# Reshaping a minibinder against an archaeal 4VR domain

A tryptophan sits amid the largely helical surface considered here, offering a broad aromatic face to any partner. It belongs to an archaeal 4-vinyl reductase (4VR) domain-containing protein, the target of an 80-residue minibinder. The structures, and every verdict on whether a change helps, harms or preserves binding, come from computation rather than measurement.

Target sequence: MVRKEGNFRMKKVTDADELFYFKRQFFTLDGLWIIETENATDLDISLKIDLAVWQRLLEIGYRRIRRHLGIHETDMDVVAIIDILSFRWSVEGWVYDIIEKKADRGRVKIMKCPYKEIMQRNPERRTIIPRICTEICIPIYDEAVRSMKPSVQLKRTCFQGLGDESCDFEFSMHD

Starting binder: MARRRRRIEELTEEQRRALLDLLREPTSAAVRFARDNDDDDDNGDFAQFIADAALAHLRVMREYLGDDVDDLIRRVERAL

The predicted pose of the binder on its target:
Amino acid sequence: MVRKEGNFRMKKVTDADELFYFKRQFFTLDGLWIIETENATDLDISLKIDLAVWQRLLEIGYRRIRRHLGIHETDMDVVAIIDILSFRWSVEGWVYDIIEKKADRGRVKIMKCPYKEIMQRNPERRTIIPRICTEICIPIYDEAVRSMKPSVQLKRTCFQGLGDESCDFEFSMHD
Amino acid sequence: MARRRRRIEELTEEQRRALLDLLREPTSAAVRFARDNDDDDDNGDFAQFIADAALAHLRVMREYLGDDVDDLIRRVERAL
Repeated sequence: MVRKEGNFRMKKVTDADELFYFKRQFFTLDGLWIIETENATDLDISLKIDLAVWQRLLEIGYRRIRRHLGIHETDMDVVAIIDILSFRWSVEGWVYDIIEKKADRGRVKIMKCPYKEIMQRNPERRTIIPRICTEICIPIYDEAVRSMKPSVQLKRTCFQGLGDESCDFEFSMHD
Repeated sequence: MARRRRRIEELTEEQRRALLDLLREPTSAAVRFARDNDDDDDNGDFAQFIADAALAHLRVMREYLGDDVDDLIRRVERAL
């Protein structure tokens, strides 16, 4: 009996395979930083650090998305802001509806947030979801909008992490 | 009158050590991966992503840990 030694080929990796792997690793790494930082310190400090990291990460990421979409800094308005935010939301697997998108006014409704969905699956993390929405989510979007166009105001009244059916984003530009 | 929040003052020495220790292994992993994949188009994009995430964490941690993380930052930057 002769055992055939194969000429194994390196497995071909599709773009979809890469997206599956990196997306999962990204969400896993995000959660582990919160948990391990909390273990080393406490939850209050962990959330302060998480906010600072996310604000830095999104500053870089939104700038890269703006450039990828071909949007010039001097053309920033509510349409551009929604285009940048919804690019990220689409890539990350959020479910949302753009209800209104005009140069000076916009409204978006979020029906599914992948970060909430991930935390919901862990009973020990489920209880911190309200703090994530109030201490992380609110400030990161306030800073993102202010950074992109200071004359745009963002108003939010509904939050899934606080028990509402959806999250609501209302944009207005004055001046 | 300027108001400044000093993040370093929010940590005990034990907490500072624990955070610094937490940062060492992810930094080493990012450096190793970047060096092992610097010419690979497919893995080069992943190495860049890992390095970007590591730098974001380290630069935020510098506000809490001070200059103690500078060596880690330089190690990641050299690997890019």

The starting binder cannot be placed on the target with confidence. Every swap is in the binder, and each design is built from, and compared with, the best design so far.

1. Glu10Pro + Leu19Ile + Tyr64Trp alters a loop, the first helix and the second helix, respectively, at positions with no reliable contacts to begin with. Predicted affinity decreases, and the starting sequence is kept. The complex remains uncertain, so contacts cannot explain the drop.

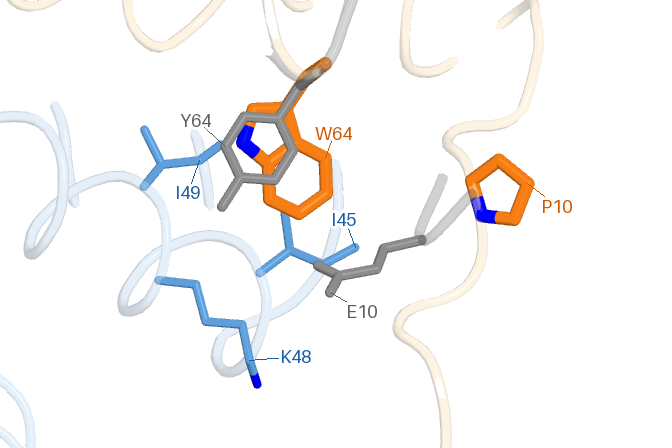
Tyr64Trp and Glu10Pro near target Ile45, Lys48 and Ile49, with old side chains gray, new ones orange and target residues blue. Only one of the repeated predictions is pictured each time, with dashes for its possible hydrogen bonds; the description keeps to bonds found in a majority of the models.

2. Asp42Leu + Ala53His + Ala56Ile replaces an acid and two small side chains in the second helix, none with a known partner. The modelled interaction gets stronger, making this the best design so far. A defined pose appears, with Leu42 against target Glu18, His53 against target Leu29 and Trp33, and Ile56 against target Val53, Arg56 and Leu57. Larger side chains probably give the helix enough surface to settle, though their separate contributions are unknown.

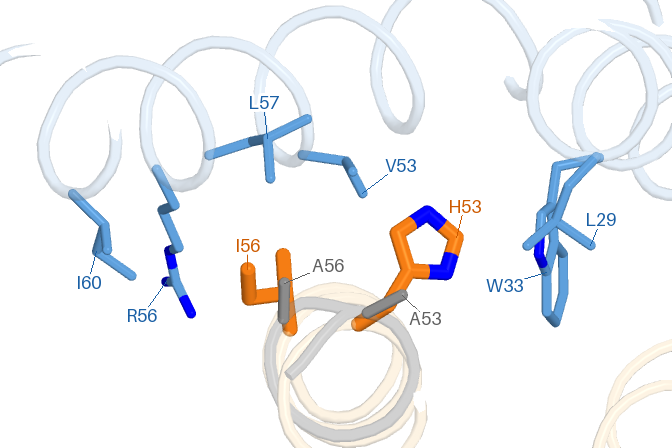
Ala56Ile and Ala53His with target Leu29, Trp33, Val53, Arg56, Leu57 and Ile60.

3. Gln15Gly + Ala18Val + Leu23Phe + Met61Arg involves both helices. Gln15 hydrogen-bonds to the backbone of target Thr41, Ala18 touches target Ala40, Leu23 rests on target Trp33, and Met61 lies against that ring and target Ile49. The combination is predicted to be severely damaging and is dropped. No reliable pose survives. Putting arginine on a nonpolar patch is one plausible cause, and glycine's cost to helix stability is another.

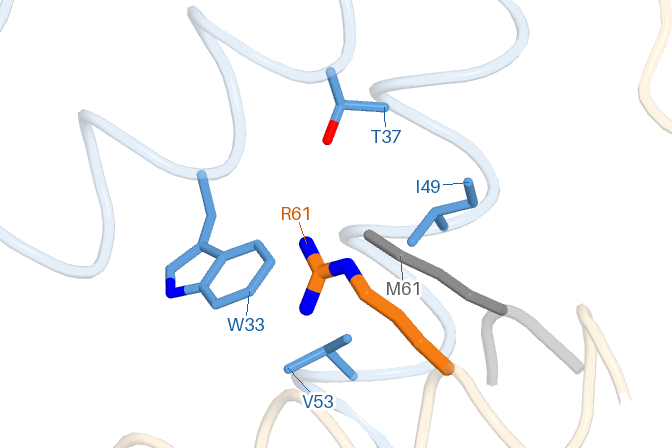
Met61Arg with target Trp33, Thr37, Ile49 and Val53.

4. In Asp45Lys + Asp52Glu + Met61Phe, Asp45 starts without a steady partner, Asp52 pairs with target Arg64, and Met61 contacts target Trp33 and Ile49. The set is predicted to be tolerated, with no real gain, and is not adopted. Lys45 forms a salt bridge with target Glu18 and leans on target Phe22, while Phe61 keeps the methionine's partners and adds target Thr37. Glu52 loses the bridge to Arg64, so gains and losses may cancel.

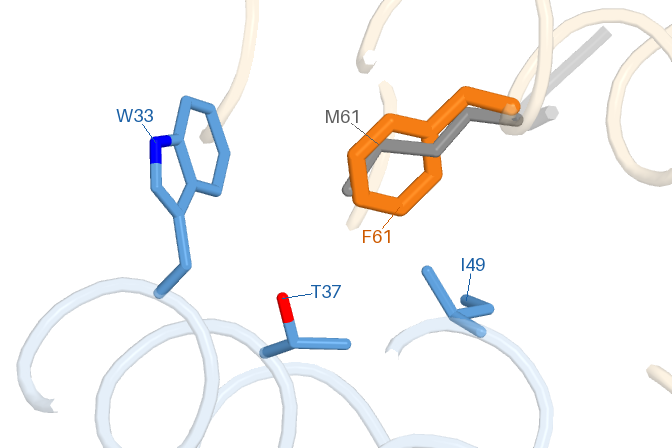
Met61Phe with target Trp33, Thr37 and Ile49.

5. Asp45Lys + Phe46Asp + Phe49Met + Ile50Gln reworks a stretch of the second helix. Phe46 touches target Phe22 and Phe49 touches target Phe26, while the other two have no lasting contact. Predicted affinity increases, and all four swaps are carried forward. Lys45 again pairs with target Glu18, Asp46 hydrogen-bonds to target Tyr21 and Gln25, Met49 lies on target Phe22 and Gln25, and Gln50 reaches target Leu29. This patch mixes rings with polar groups, and the new side chains seem to match both better than the phenylalanines do.

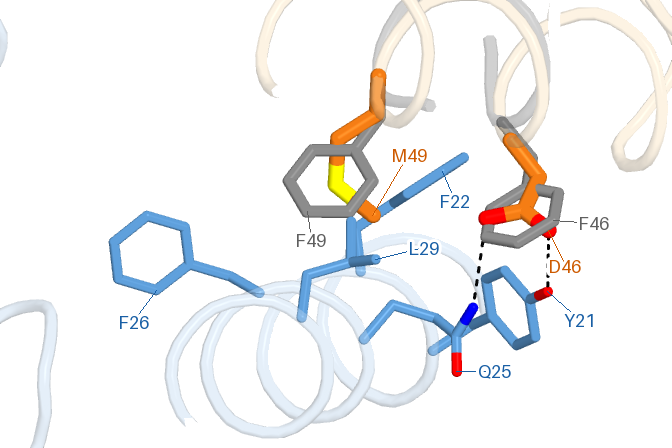
Phe49Met and Phe46Asp with target Tyr21, Phe22, Gln25, Phe26 and Leu29, the old binder superposed on the new pose.

6. Glu9Asp + Ile56Arg + His57Phe changes a loop residue with no steady partner, an isoleucine on target Val53 and Arg56, and a histidine on target Trp33 and Val53. The result is far inferior by the score and is discarded. The binder no longer docks convincingly. An arginine facing the target's own Arg56 could be repelled, and phenylalanine may fit the histidine's space poorly.

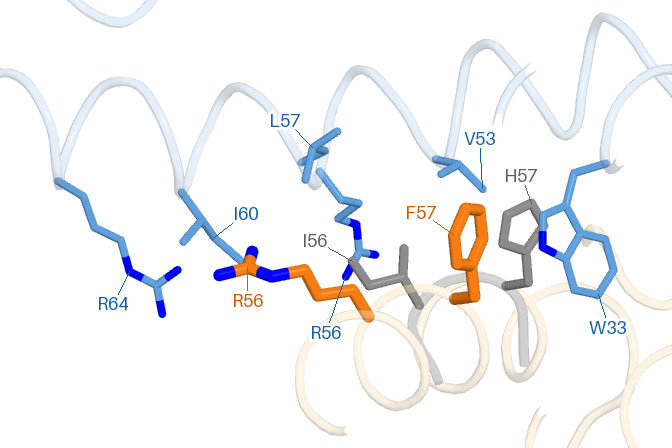
His57Phe and Ile56Arg with target Trp33, Val53, Arg56, Leu57, Ile60 and Arg64.

7. Next comes Ile8Trp + Met49Trp + Ala54Tyr + His57Met. Ile8 has no regular partner, Met49 contacts target Phe22 and Gln25, Ala54 grazes target Trp33, and His57 contacts target Trp33 and Val53. The modelled interaction gets much weaker, so none is kept. Met57 retains the histidine's partners, but Trp49 only brushes Phe22, and Trp8 and Tyr54 find no stable contact. Binder Leu42 and Lys45 also come off Phe22, suggesting that the added bulk pushes this end of the helix away.

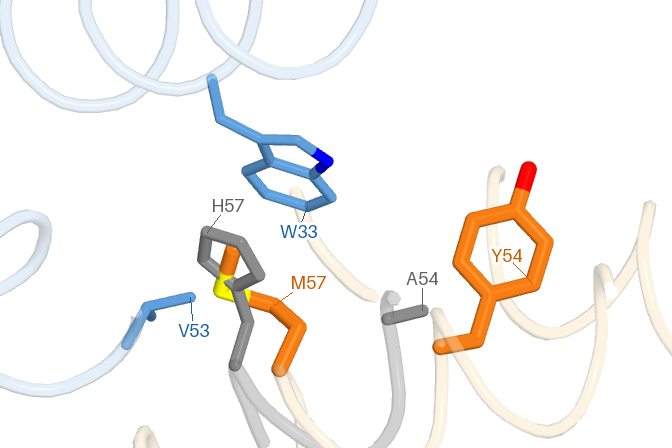
His57Met and Ala54Tyr with target Trp33 and Val53.

8. Of the residues replaced in Arg5Glu + Ala18Asn + Asn43Leu, only Ala18 has a steady partner, target Ala40. The trio is computed to be favorable and becomes the best design so far. Asn18 keeps that contact and adds a hydrogen bond to the Ala40 backbone, while binder Met61 regains target Trp33. The hydrogen bond is an attractive explanation, although Glu5 and Leu43, which make no lasting target contact, could act indirectly.

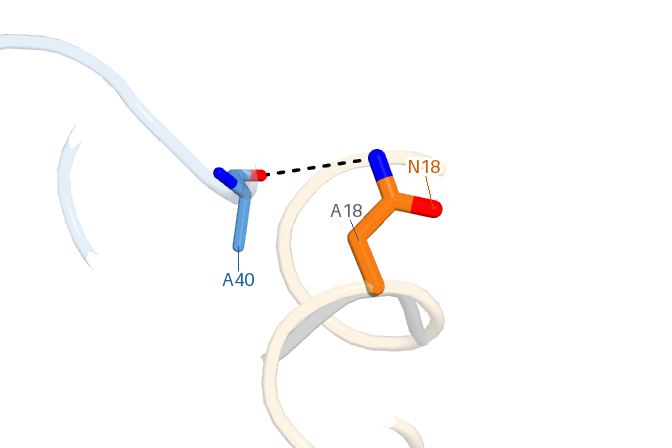
Ala18Asn beside target Ala40.

9. Leu11Met + Lys45Asp + Ile56Phe replaces a loop leucine on target Ile45, the lysine paired with target Glu18, and the isoleucine on target Val53, Arg56 and Leu57. Predicted affinity decreases sharply, and the design is set aside. Its pose is unresolved. Aspartate turns an attraction to Glu18 into a possible repulsion, but design 2 docks with Asp45, so crowding by Phe56 or the loop change may well contribute.

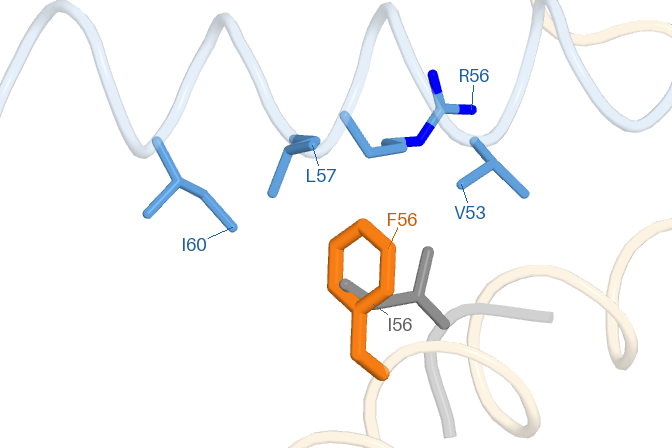
Ile56Phe with target Val53, Arg56, Leu57 and Ile60.

10. Asn18Ser + Leu23Ala + Leu42Pro + Gln50Ile alters the binder's contacts with target Ala40, Trp33, the Tyr21 and Phe22 pair, and Leu29, respectively. It is computed to be strongly unfavorable and goes no further. Ser18 lacks the backbone hydrogen bond, Ala23 falls short of Trp33, Pro42 only skims target Glu18, and Ile50 shifts to Phe22. Binder Lys45 loses its salt bridge, and binder Asp46 gives up its bond to Tyr21 and approaches the like-charged Glu18. Proline may distort the helix, compounding the cost of shorter side chains.

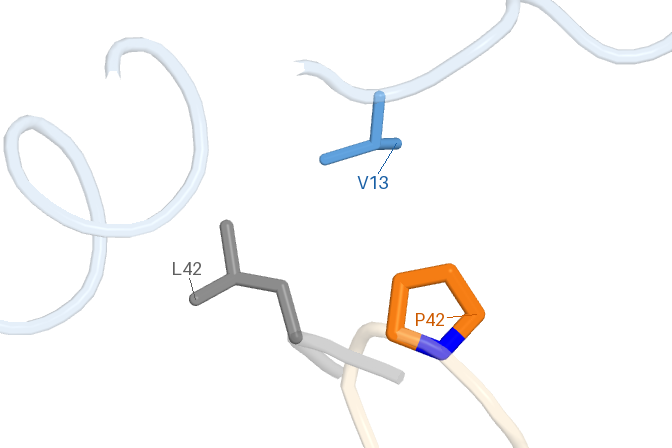
Leu42Pro near target Val13, the old binder superposed on the new pose.

11. Glu10Ile + Asn18Leu + Tyr64Phe substitutes nonpolar side chains for a glutamate paired with target Lys48, an asparagine bonded to target Ala40, and a tyrosine on target Ile49. This design is inferior by the score and is not retained. The pose shifts, with Ile10 on target Ile45, Leu18 on Ala40, and Phe64 on Ile49 and target Ala52. The extra packing apparently fails to repay the lost polar contacts, which also include binder Gln15's hydrogen bond to target Asp42.

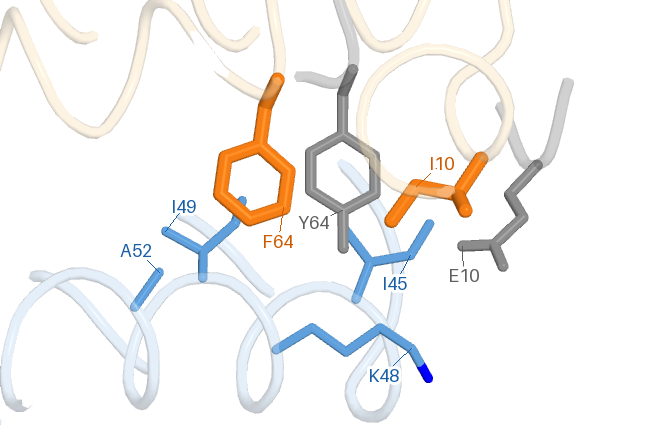
Tyr64Phe and Glu10Ile with target Ile45, Lys48, Ile49 and Ala52.

12. In Gln15Arg + Met49Lys + His57Ala, the outgoing glutamine contacts target Thr41 and Asp42, the methionine target Phe22, Gln25 and Leu29, and the histidine target Trp33 and Val53. The modelled interaction gets far weaker, leaving the best design so far unchanged. No dependable complex emerges. Arginine could in principle pair with Asp42, so likelier causes are the charge introduced at 49 and the ring removed at 57.

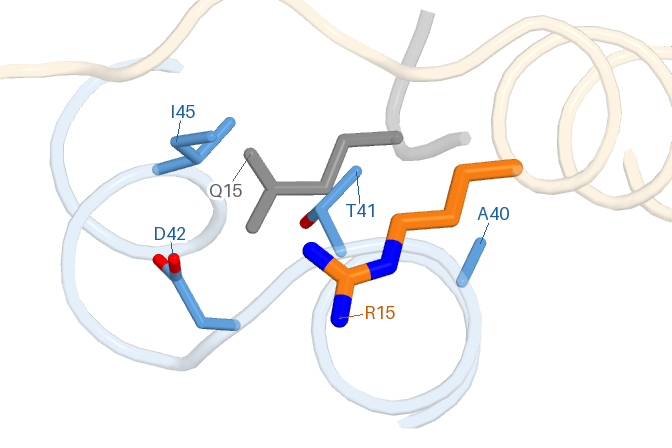
Gln15Arg with target Ala40, Thr41, Asp42 and Ile45.

13. His57Leu + Met61Leu + Glu63Asp changes two residues on target Trp33, which also touch target Val53 and Ile49, respectively, and a glutamate that grazes target Arg56. The swaps are predicted to be damaging and are dropped. Leu57 keeps only Trp33, Leu61 keeps only Ile49, and Asp63 has no steady partner. Leucine seems to lack the shape or reach to span the tryptophan and its neighbors in this design.

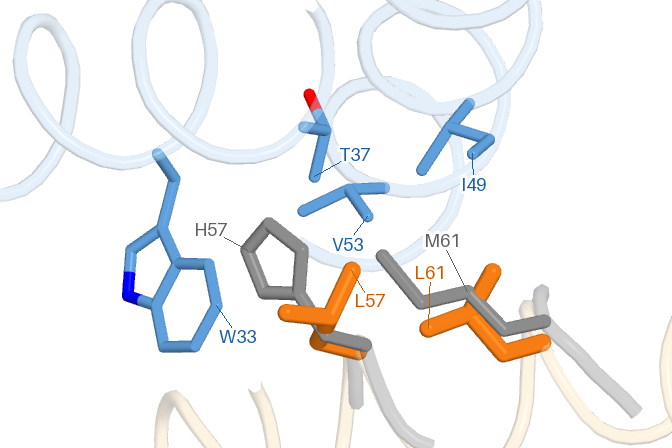
His57Leu and Met61Leu with target Trp33, Thr37, Ile49 and Val53.

14. Gln15Lys + Asp46Glu + His53Ile replaces the glutamine bonded to target Asp42, the aspartate bonded to target Tyr21 and Gln25, and a histidine on target Trp33. Predicted affinity is essentially unchanged, and the earlier residues stay. Lys15 makes a salt bridge to Asp42, Glu46 preserves the hydrogen bonds, and Ile53 lies on Trp33 and target Leu29. Each replacement does much the same job as its predecessor, which probably explains the tolerance.

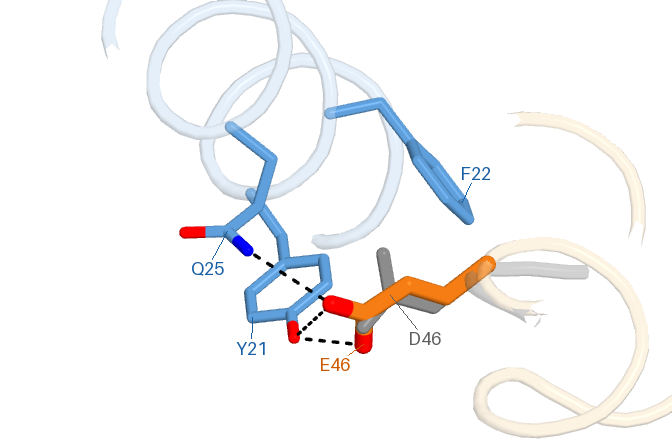
Asp46Glu with target Tyr21, Phe22 and Gln25.

15. Pro26Ala + Ala30Ile + Leu72Ser changes two positions in the first helix and one in the third, none in steady contact with the target. The combination is predicted to be highly advantageous and becomes the best design so far. Ala26 now touches target Trp33 and binder His53 reaches target Leu57, while Ile30 and Ser72 remain without target partners. Removing proline may let the first helix form more regularly against the tryptophan. The contacts alone hardly explain so large a gain, since some packing is lost and like charges draw closer elsewhere.

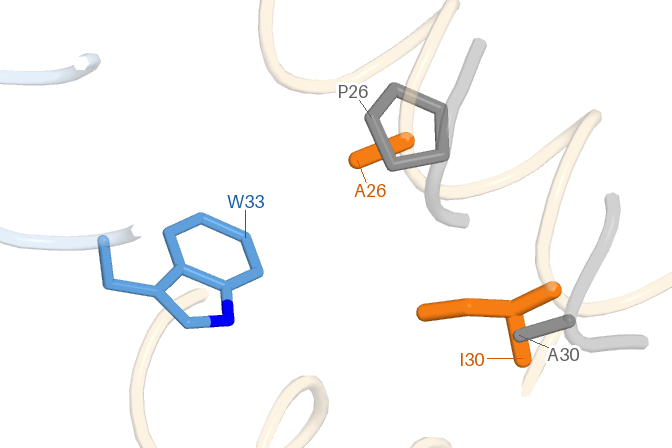
Pro26Ala and Ala30Ile near target Trp33.

16. Ala47Gly + Arg59Gln + Met61Phe replaces two second-helix residues without regular partners and the methionine on target Trp33 and Ile49. Predicted affinity decreases steeply, and the swaps are not kept. Phe61 holds the same partners, while Gly47 and Gln59 just graze target Phe22 and Arg56, respectively. Elsewhere, binder Leu23 leaves Trp33 and binder Leu42 leaves target Tyr21. Because Phe61 is tolerated in design 4, glycine loosening the helix is a reasonable suspect, though the ring may fit differently here.

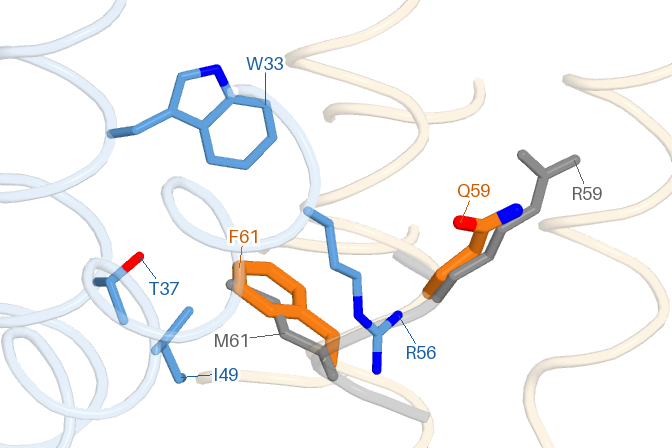
Met61Phe and Arg59Gln with target Trp33, Thr37, Ile49 and Arg56.

Design 15 is the best overall. It combines its own swaps with those of designs 2, 5 and 8, has a confidently modelled interface, and is far superior to the start by the score.

Final binder: MARRERRIEELTEEQRRNLLDLLREATSAIVRFARDNDDDDLLGKDAQMQADHALIHLRVMREYLGDDVDDSIRRVERAL

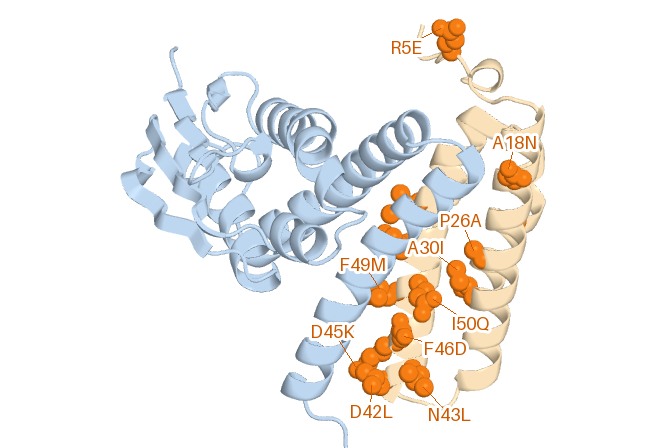
The final complex, with the target pale blue, the binder pale orange, and side chains that differ from the start as orange spheres.

The predictions favor a binder that surrounds target Trp33 from two helices, using Leu23 and Ala26 on the first and His53, His57 and Met61 on the second. Binder Ile56, Val60 and Tyr64 extend the packing across target Ile49, Ala52, Val53, Arg56 and Leu57. Isoleucine appears acceptable at binder position 53, whereas every design replacing His57 or Ile56 fares worse, always alongside other swaps.

Around target Phe22, the preferred mixture is leucine at binder position 42, flexible methionine at 49, lysine at 45 to pair with target Glu18, and an acid at 46 to accept hydrogen bonds from target Tyr21 and Gln25. At the other edge, the models favor binder Glu10 facing target Lys48, glutamine or lysine at 15 facing target Asp42, and Asn18 bonding to the target backbone.

The predictions argue against positive charge at binder positions 49, 56 and 61, bulky rings at 49 and 56, proline or glycine in the contacting helices, and trading polar partnerships for nonpolar packing. Since the swaps always come in groups, each of these preferences remains an inference.